# Fitting a helical minibinder to an AbiEi antitoxin surface

A surface that mixes aromatic rings with charged groups poses a chemical problem: a binder has to cover the rings without burying polar atoms that lack partners. The target here offers such a surface. It is an AbiEi antitoxin from Lachnospiraceae, a transcriptional regulator of a type IV toxin–antitoxin system, and the sequence may represent just one domain.

Target sequence: MNLYYELLQYPIFSMKEVNALYSSERTARMALGKLLKENMVLKIRNGLYTCLSGENGGPVVNRFQIASVITPSSYVSHHTAFEYYGTADQVFYEVYVGSETRFHDFEFDGYTYHYVKEQMKEGIVFPEFGGGVRITDKERKFKEIFDIRYK

Starting 90-residue minibinder: SKLEKQLAKYEAQMAVVVAKMVVVHNKYKKAPKELRAAYEEKKKNPTKAVKAEIKRLQKLLVKLWDQRYVLVDKFEALKAKIDAIEAKLQ

Here is the predicted structure of the unmutated complex.
């Protein structure tokens, strides 16, 4: 069994996915450790990993996908949501992540993932073809309303 | 008519919401560029003042986006009321 090819099926994975492939957690940790040492897998933060792509040399996931899995409730918010919907200049080193539960800001692949305490009861959506992105729909709605009315 | 008077009232309220959306959007247009400039300055000269300016702009952006979200909610609520009255007037 080739662990790297199995893990390519999961855009972002935890030790849980690796453990499921082995009869022993020790063997699973050693196998993942080898991939980390060989730079075939990258650690995003404690408990989160992704593969490096052989095609482009970068992680197989983008910052929007990472933002969507940091906590069970996390989602792409604020300026980062505006970037996702397509009109902002790409200028931020920070990814804004709304979440009900706090996480500590962390850095990965040139971006800082910034916790924003967000009370979002409705309007979180999963874009078609987003690859697991979870994002506020309110910024999309604002842009749609504003483009119609402002012109 | 009673319905037409109510419609005019909601449409006046909608005009106020849209005007506020323009004001908030114009404030928003400047803050991301300022934040980019502050991050570039931090790369060159990571002073306490530059770090404080970044925090100020981060808080401002969150405030502006929260205001935008409140205005979207108000717009949607008024649109629903307007649409309901317009359906009765057909």
């Amino acid at each position: 069994m080739n662990l790297y090819y199995e893990l390519l099926q999961y855009p972002i994975f935890s030790m849980k996915e690796v453990n499921a492939l082995y009869s022993s957690e020790r063997t699973a940790r050693m196998a993942l450790g080898k991939l980390l040492k060989e730079n075939m897998v990258l650690k995003i933060r404690n408990g989160l990993y992704t593969c490096l792509s052989g095609e482009n040399g970068g992680p197989v996931v983008n910052r929007f996908q990472i933002a969507s899995v940091i906590t069970p409730s996390s989602y792409v918010s604020h300026h980062t949501a505006f970037e996702y919907y397509g009109t902002a200049d790409q200028v931020f080193y920070e990814v804004y992540v709304g979440s009900e539960t706090r996480f500590h800001d962390f850095e990965f692949d040139g971006y800082t993932y910034h916790y924003v305490k967000e009370q979002m009861k409705e309007g979180i959506v999963f874009p078609e073809f987003g690859g697991g992105v979870r994002i506020t729909d309110k910024e999309r709605k604002f842009k749609e309303i504003f483009d119609i009315r402002y012109k | 008519s009673k319905l037409e008077k109510q419609l005019a009232k909601y449409e006046a309220q909608m005009a106020v919401v849209v005007a506020k959306m323009v004001v908030v959007h114009n404030k928003y247009k400047k803050a991301p560029k300022e934040l980019r400039a502050a991050y570039e300055e931090k790369k060159k000269n990571p002073t306490k003042a530059v770090k404080a300016e970044i925090k100020r702009l981060q808080k401002l952006l969150v405030k502006l986006w929260d205001q935008r979200y409140v205005l979207v909610d108000k717009f949607e609520a008024l649109k629903a009321k307007i649409d309901a009255i317009e359906a009765k007037l057909q």

Every structure and binding verdict here comes from computation, not experiment. Each variant is compared with the parent, the best design so far. The starting design cannot be placed reliably on the target.

## The binder's two helices

What do K33G in the binder's first helix and V72R and F75Y in its second do, when none of the old residues has established contacts? Together they are predicted to be harmful, and the parent stays. The variant also lacks a reliable placement, so contacts cannot explain the result.

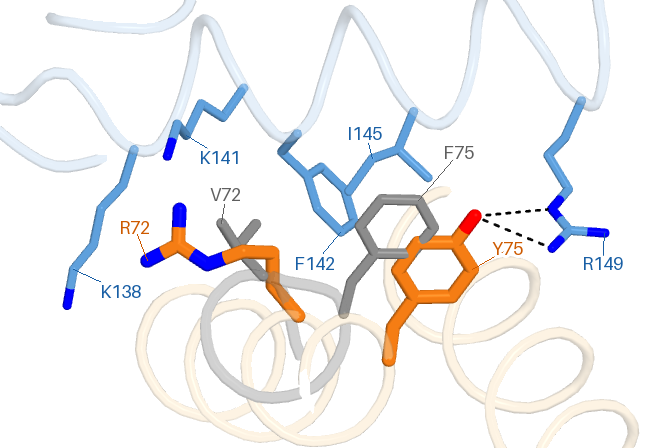
V72R and F75Y with target K138, K141, F142 and I145, showing old side chains in gray, new ones in orange and target residues in blue. Only one of the repeated predictions is pictured each time, with dashes for its possible hydrogen bonds; the discussion ignores those that don't recur across predictions.

What about V22I, at a first-helix position with no known partner? It is predicted to be harmless but brings no gain, and is not kept. One extra carbon leaves the binding mode unresolved.

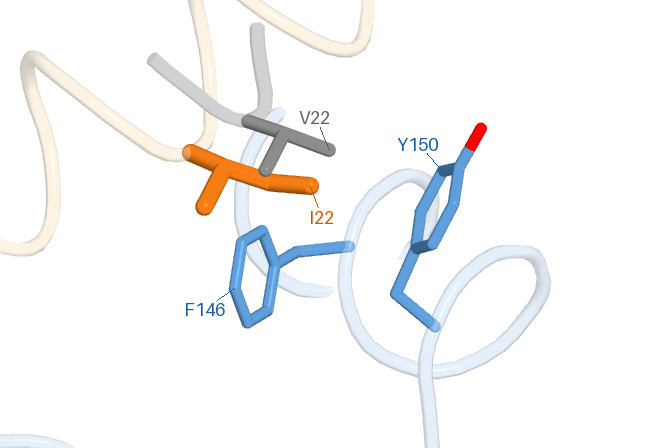
V22I with target F146 and Y150.

How does W65F fare, replacing a second-helix tryptophan whose contacts are likewise undefined? It is expected to help greatly and becomes the parent. The binder now has a clear placement, with F65 nestled against target H78, H79, F82 and E139. A single ring probably fits a space where tryptophan's fused rings are too bulky.

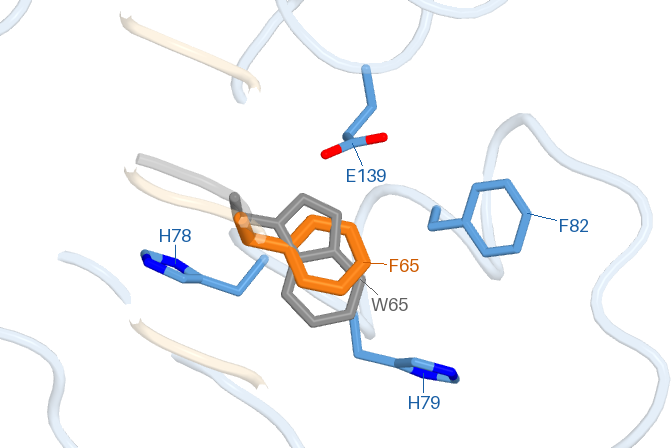
W65F with target H78, H79, F82 and E139.

## The target's strands and aromatic patches

What follows from H25N and Q58N? Binder H25 rests against target F142 and F146, while Q58, in the second helix, hydrogen-bonds to target E94. The pair is predicted to be helpful and is carried forward. N25 keeps the same neighbors, and N58 bonds to both E94 and Y96 while touching H114. Binder R36 also gains a hydrogen bond to the backbone of target V91, and Y39 one to T112. The shorter amide at 58 may suit these polar strand residues, though neither edit is tested alone.

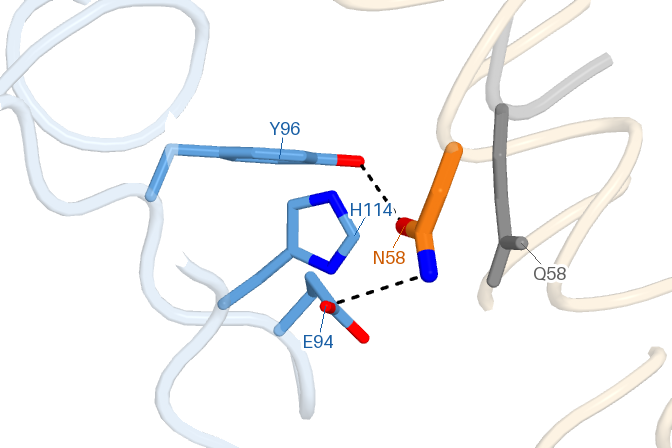
Q58N with target E94, Y96 and H114.

What happens with V18E and V62G, given that binder V18 touches target Y150 and V62 lies against H78, Y96 and V116? They are expected to hurt badly and are dropped. The binder no longer settles into a reliable position. Glutamate puts charge beside a ring, while glycine removes a nonpolar side chain and tends to weaken a helix; either could be responsible.

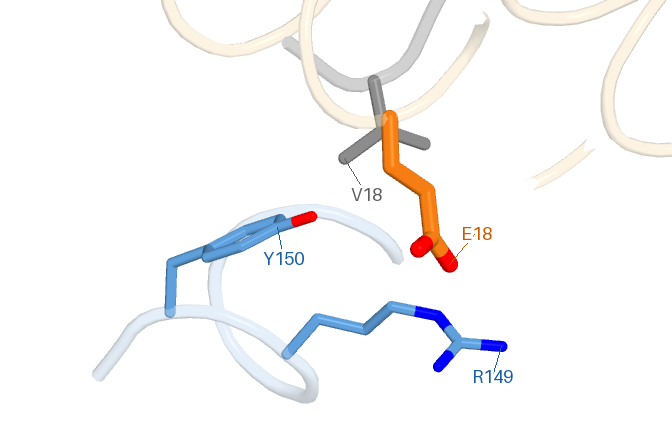
V18E with target R149 and Y150.

How does M21L compare, where the binder's methionine reaches target F142 and I145? It is predicted to be harmless, and the parent is unchanged. Leucine retains only F142, and binder E76 loses its salt bridge to target K141. Those two lost contacts appear to matter little here.

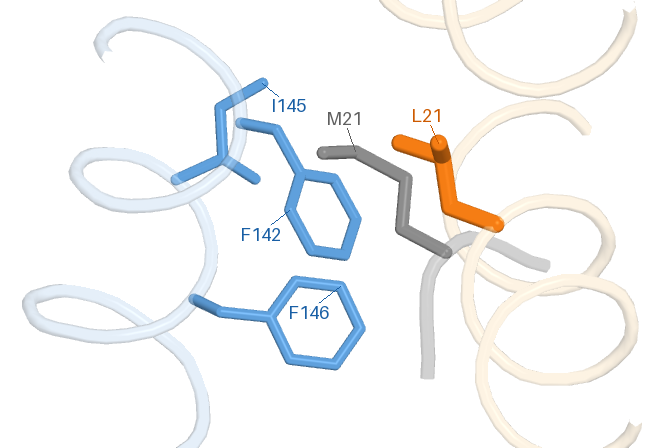
M21L with target F142, I145 and F146.

What comes of P32V, L35T and Y39M in the first helix? Binder P32 touches target H79 and F92, L35 touches F92, and Y39 lies against Y93 and E94 while hydrogen-bonding to E94 and T112. The set is predicted to be very harmful and is discarded. All three replacements still touch the target, but M39 makes neither hydrogen bond, and binder E40 loses contact with target Y93. A few new contacts elsewhere do not compensate. The missing tyrosine hydroxyl is a plausible cause, as is placing two β-branched residues in a helix.

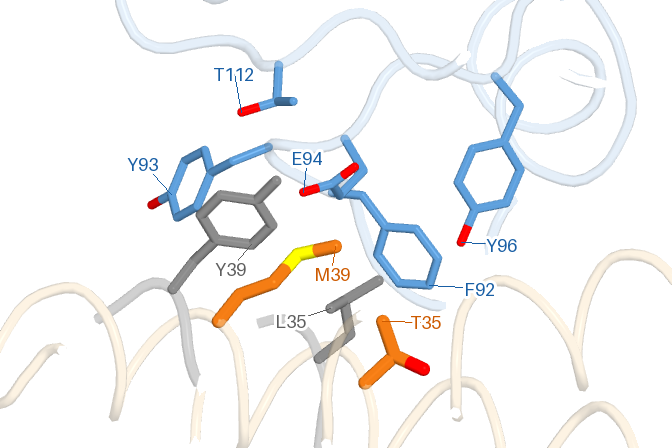
Y39M and L35T with target F92, Y93, E94, Y96 and T112.

What is the effect of M21A, V24A and Y28R, when binder M21 contacts target F142 and I145 and the other two have no lasting partner? The combination is expected to help and becomes the parent. A21 sits against F142 and F146, R28 reaches target F82, and A24 stays free. Binder V17, L71 and F75 now meet F146, while V22 and N25 let go of it and V22 also leaves Y150. A small residue at 21 may let the helices settle differently around that ring, but the credit cannot be divided among the edits.

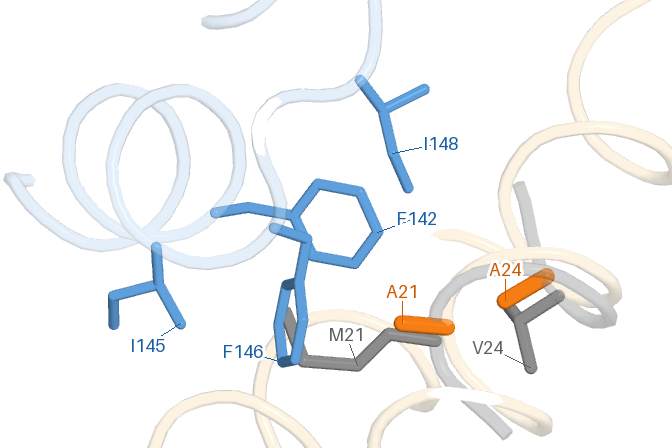
M21A and V24A with target F142, I145, F146 and I148.

## Around the target's histidine pair

Does L61I change anything, where the binder's second-helix leucine leans on target Y96? The predicted effect is neutral, so leucine stays. Isoleucine touches the same ring, suggesting that either nonpolar shape serves.

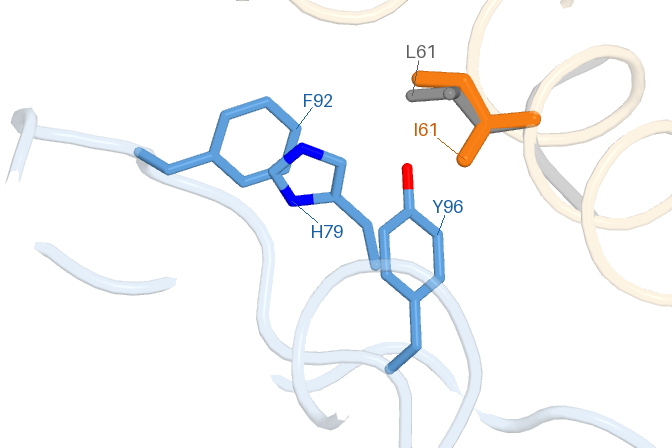
L61I with target H79, F92 and Y96.

What does F65Y do to the binder ring that sits among target H78, H79, F82 and E139? It is predicted to be harmless, with no advantage, and F65 remains. Tyrosine keeps all four neighbors and adds a hydrogen bond to H79. That bond may only repay the cost of taking the hydroxyl out of water.

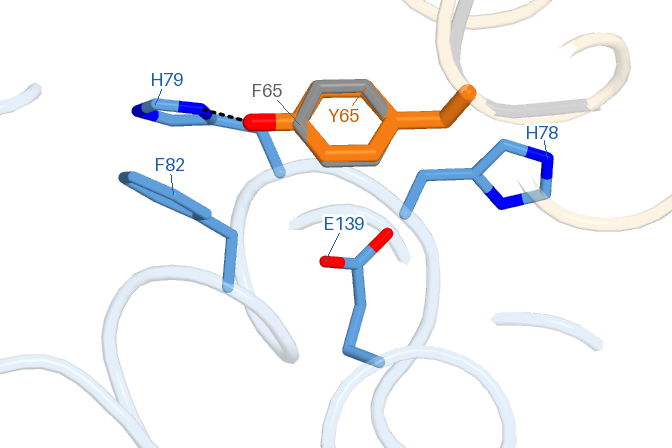
F65Y with target H78, H79, F82 and E139.

## The target's charged helix and the loop opposite the first helix

How do N25T and D73I fare, with binder N25 against target F142 and D73 forming a salt bridge to target K138? They are expected to hurt severely and are not retained. T25 only grazes F142, and I73 just brushes target M120. Binder Y69 also loses its hydrogen bonds to the H78 backbone and E139. Removing the aspartate may unsettle this whole polar cluster, although threonine could contribute too.

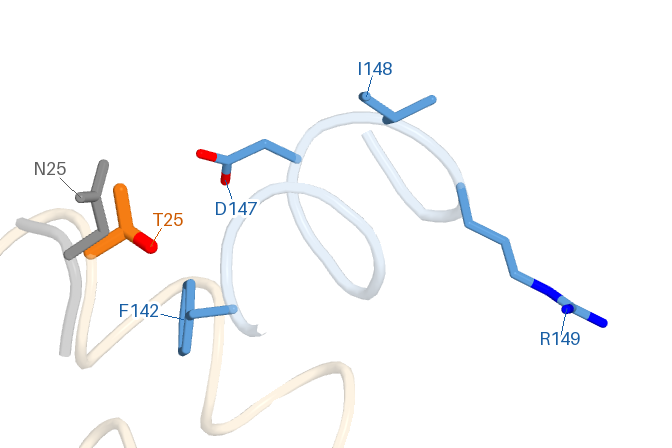
N25T with target F142, D147, I148 and R149.

What results from R28Y and R36K, where binder R28 touches target F82 and R36 hydrogen-bonds to the V91 backbone? The pair is predicted to be harmful, so both arginines stay. Y28 still touches F82, while K36 trades the backbone bond for one to Q90 and rests against Y93. Binder V17, L71 and F75 all lose target F146, the contacts they gained when R28 arrived. This suggests that position 28 influences how the helices sit, but the lysine edit clouds the comparison.

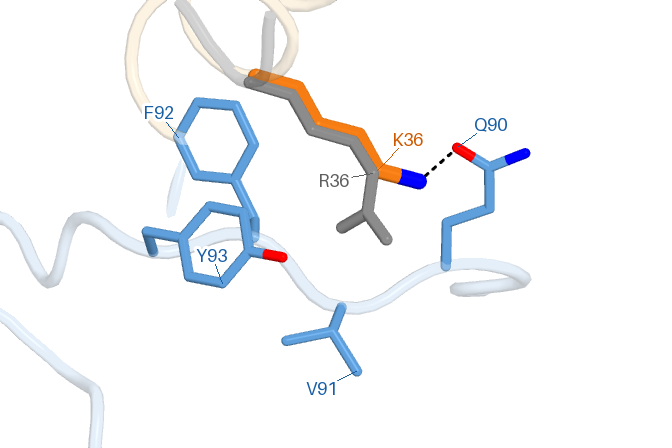
R36K with target Q90, V91, F92 and Y93.

What about P32Q, K42R and R68W together? Binder P32 contacts target H79 and F92, K42 pairs with E107, and R68 pairs with E139 while lying against F142. The predicted harm is large, and the parent stands. Q32 makes only glancing contacts, R42 has no persistent partner, and W68 keeps F142 alone. Both salt bridges disappear, as do the bonds from binder R36 to target V91 and from Y39 to T112. The cost probably reflects several of these losses; even an edit that preserves charge need not preserve an ion pair.

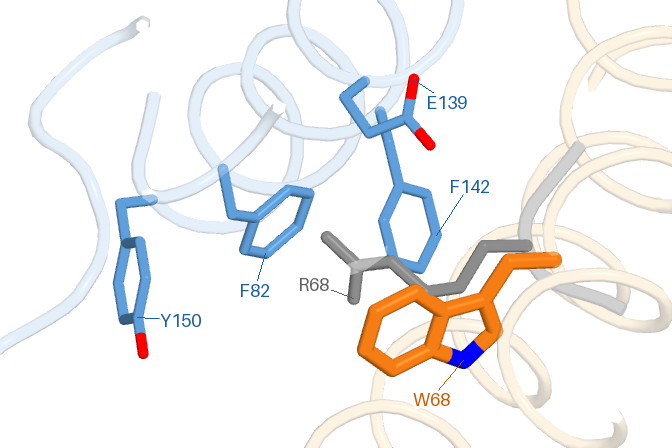
R68W with target F82, E139, F142 and Y150.

How do E40R and R68H compare, given binder E40's hydrogen bond to target Y93 and R68's contacts with E139 and F142? They are expected to hurt and are set aside. R40 no longer engages the target, and binder K43 loses Y93 as well. H68 still touches F142 but offers E139 a hydrogen bond in place of the salt bridge. Histidine, shorter and usually uncharged, is probably a poorer partner for that glutamate, though the losses at Y93 could matter as much.

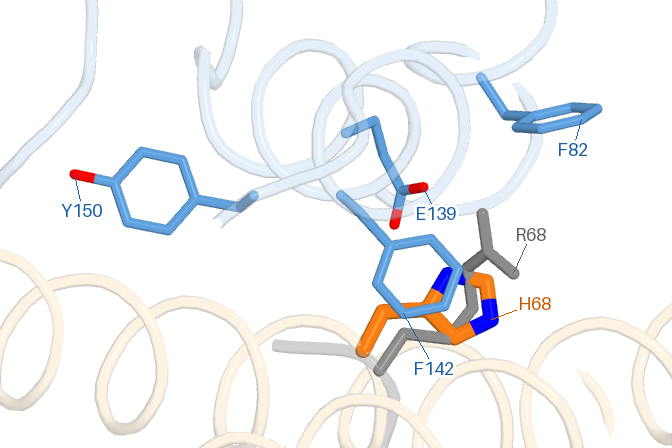
R68H with target F82, E139, F142 and Y150.

What do F65H, Y69F and L71Y do along the second helix? Binder F65 sits by the target's histidine pair, Y69 hydrogen-bonds to the H78 backbone and E139, and L71 touches F146. The trio is predicted to be harmful and is not adopted. H65 keeps its aromatic neighbors and bonds to E139, and Y71 still meets F146. F69 loses both hydrogen bonds, however, and the salt bridge from binder D73 to target K138 goes too. The missing hydroxyl is a likely contributor, and a more polar ring at 65 may be another.

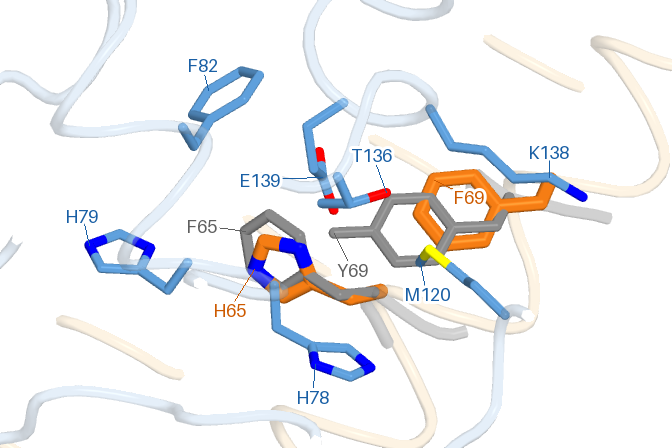
F65H and Y69F with target H78, H79, F82, K138 and E139.

## What this target asks of a binder

The best design carries M21A, V24A, H25N, Y28R, Q58N and W65F. It has a confidently modelled interface and is predicted to bind far better than the start.

Its sequence: SKLEKQLAKYEAQMAVVVAKAVVANNKRKKAPKELRAAYEEKKKNPTKAVKAEIKRLNKLLVKLFDQRYVLVDKFEALKAKIDAIEAKLQ

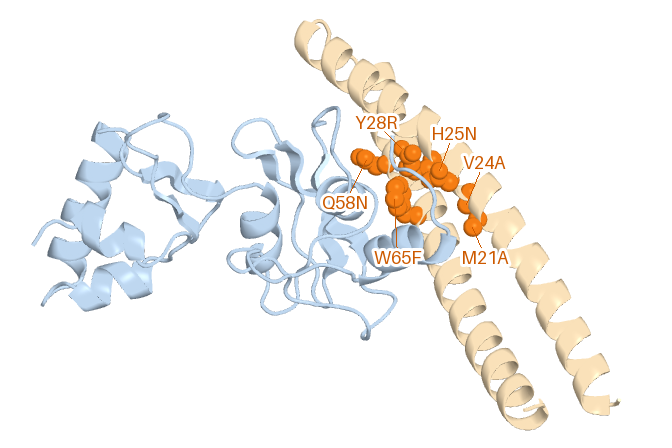
The final complex, with the target pale blue, the binder pale orange and side chains that differ from the start as orange spheres.

The predictions favor a single six-membered aromatic ring at binder position 65, facing target H78, H79, F82 and E139. Phenylalanine and tyrosine both serve, and this is the only position where a lone edit gives a gain. They also favor nonpolar cover from binder V17, V18, A21, L71, V72 and F75 over the target's F142, I145 and F146 patch, from P32 and L35 over F92, and from L61 and V62 over Y96.

Around these patches, the favored designs match polar groups. Binder N58 and Y39 hydrogen-bond to the target's strands, R36 and E40 to the V91–Y93 loop, and Y69 to H78 and E139. Binder K42, R68 and D73 pair with target E107, E139 and K138. N25 and R28 add contacts with target F142 and F82.

The predictions argue against tryptophan at 65. Less certainly, because the edits come in groups, they argue against charge at 18, glycine at 62, replacing P32, removing the hydroxyls at 39 and 69, and breaking those three salt bridges.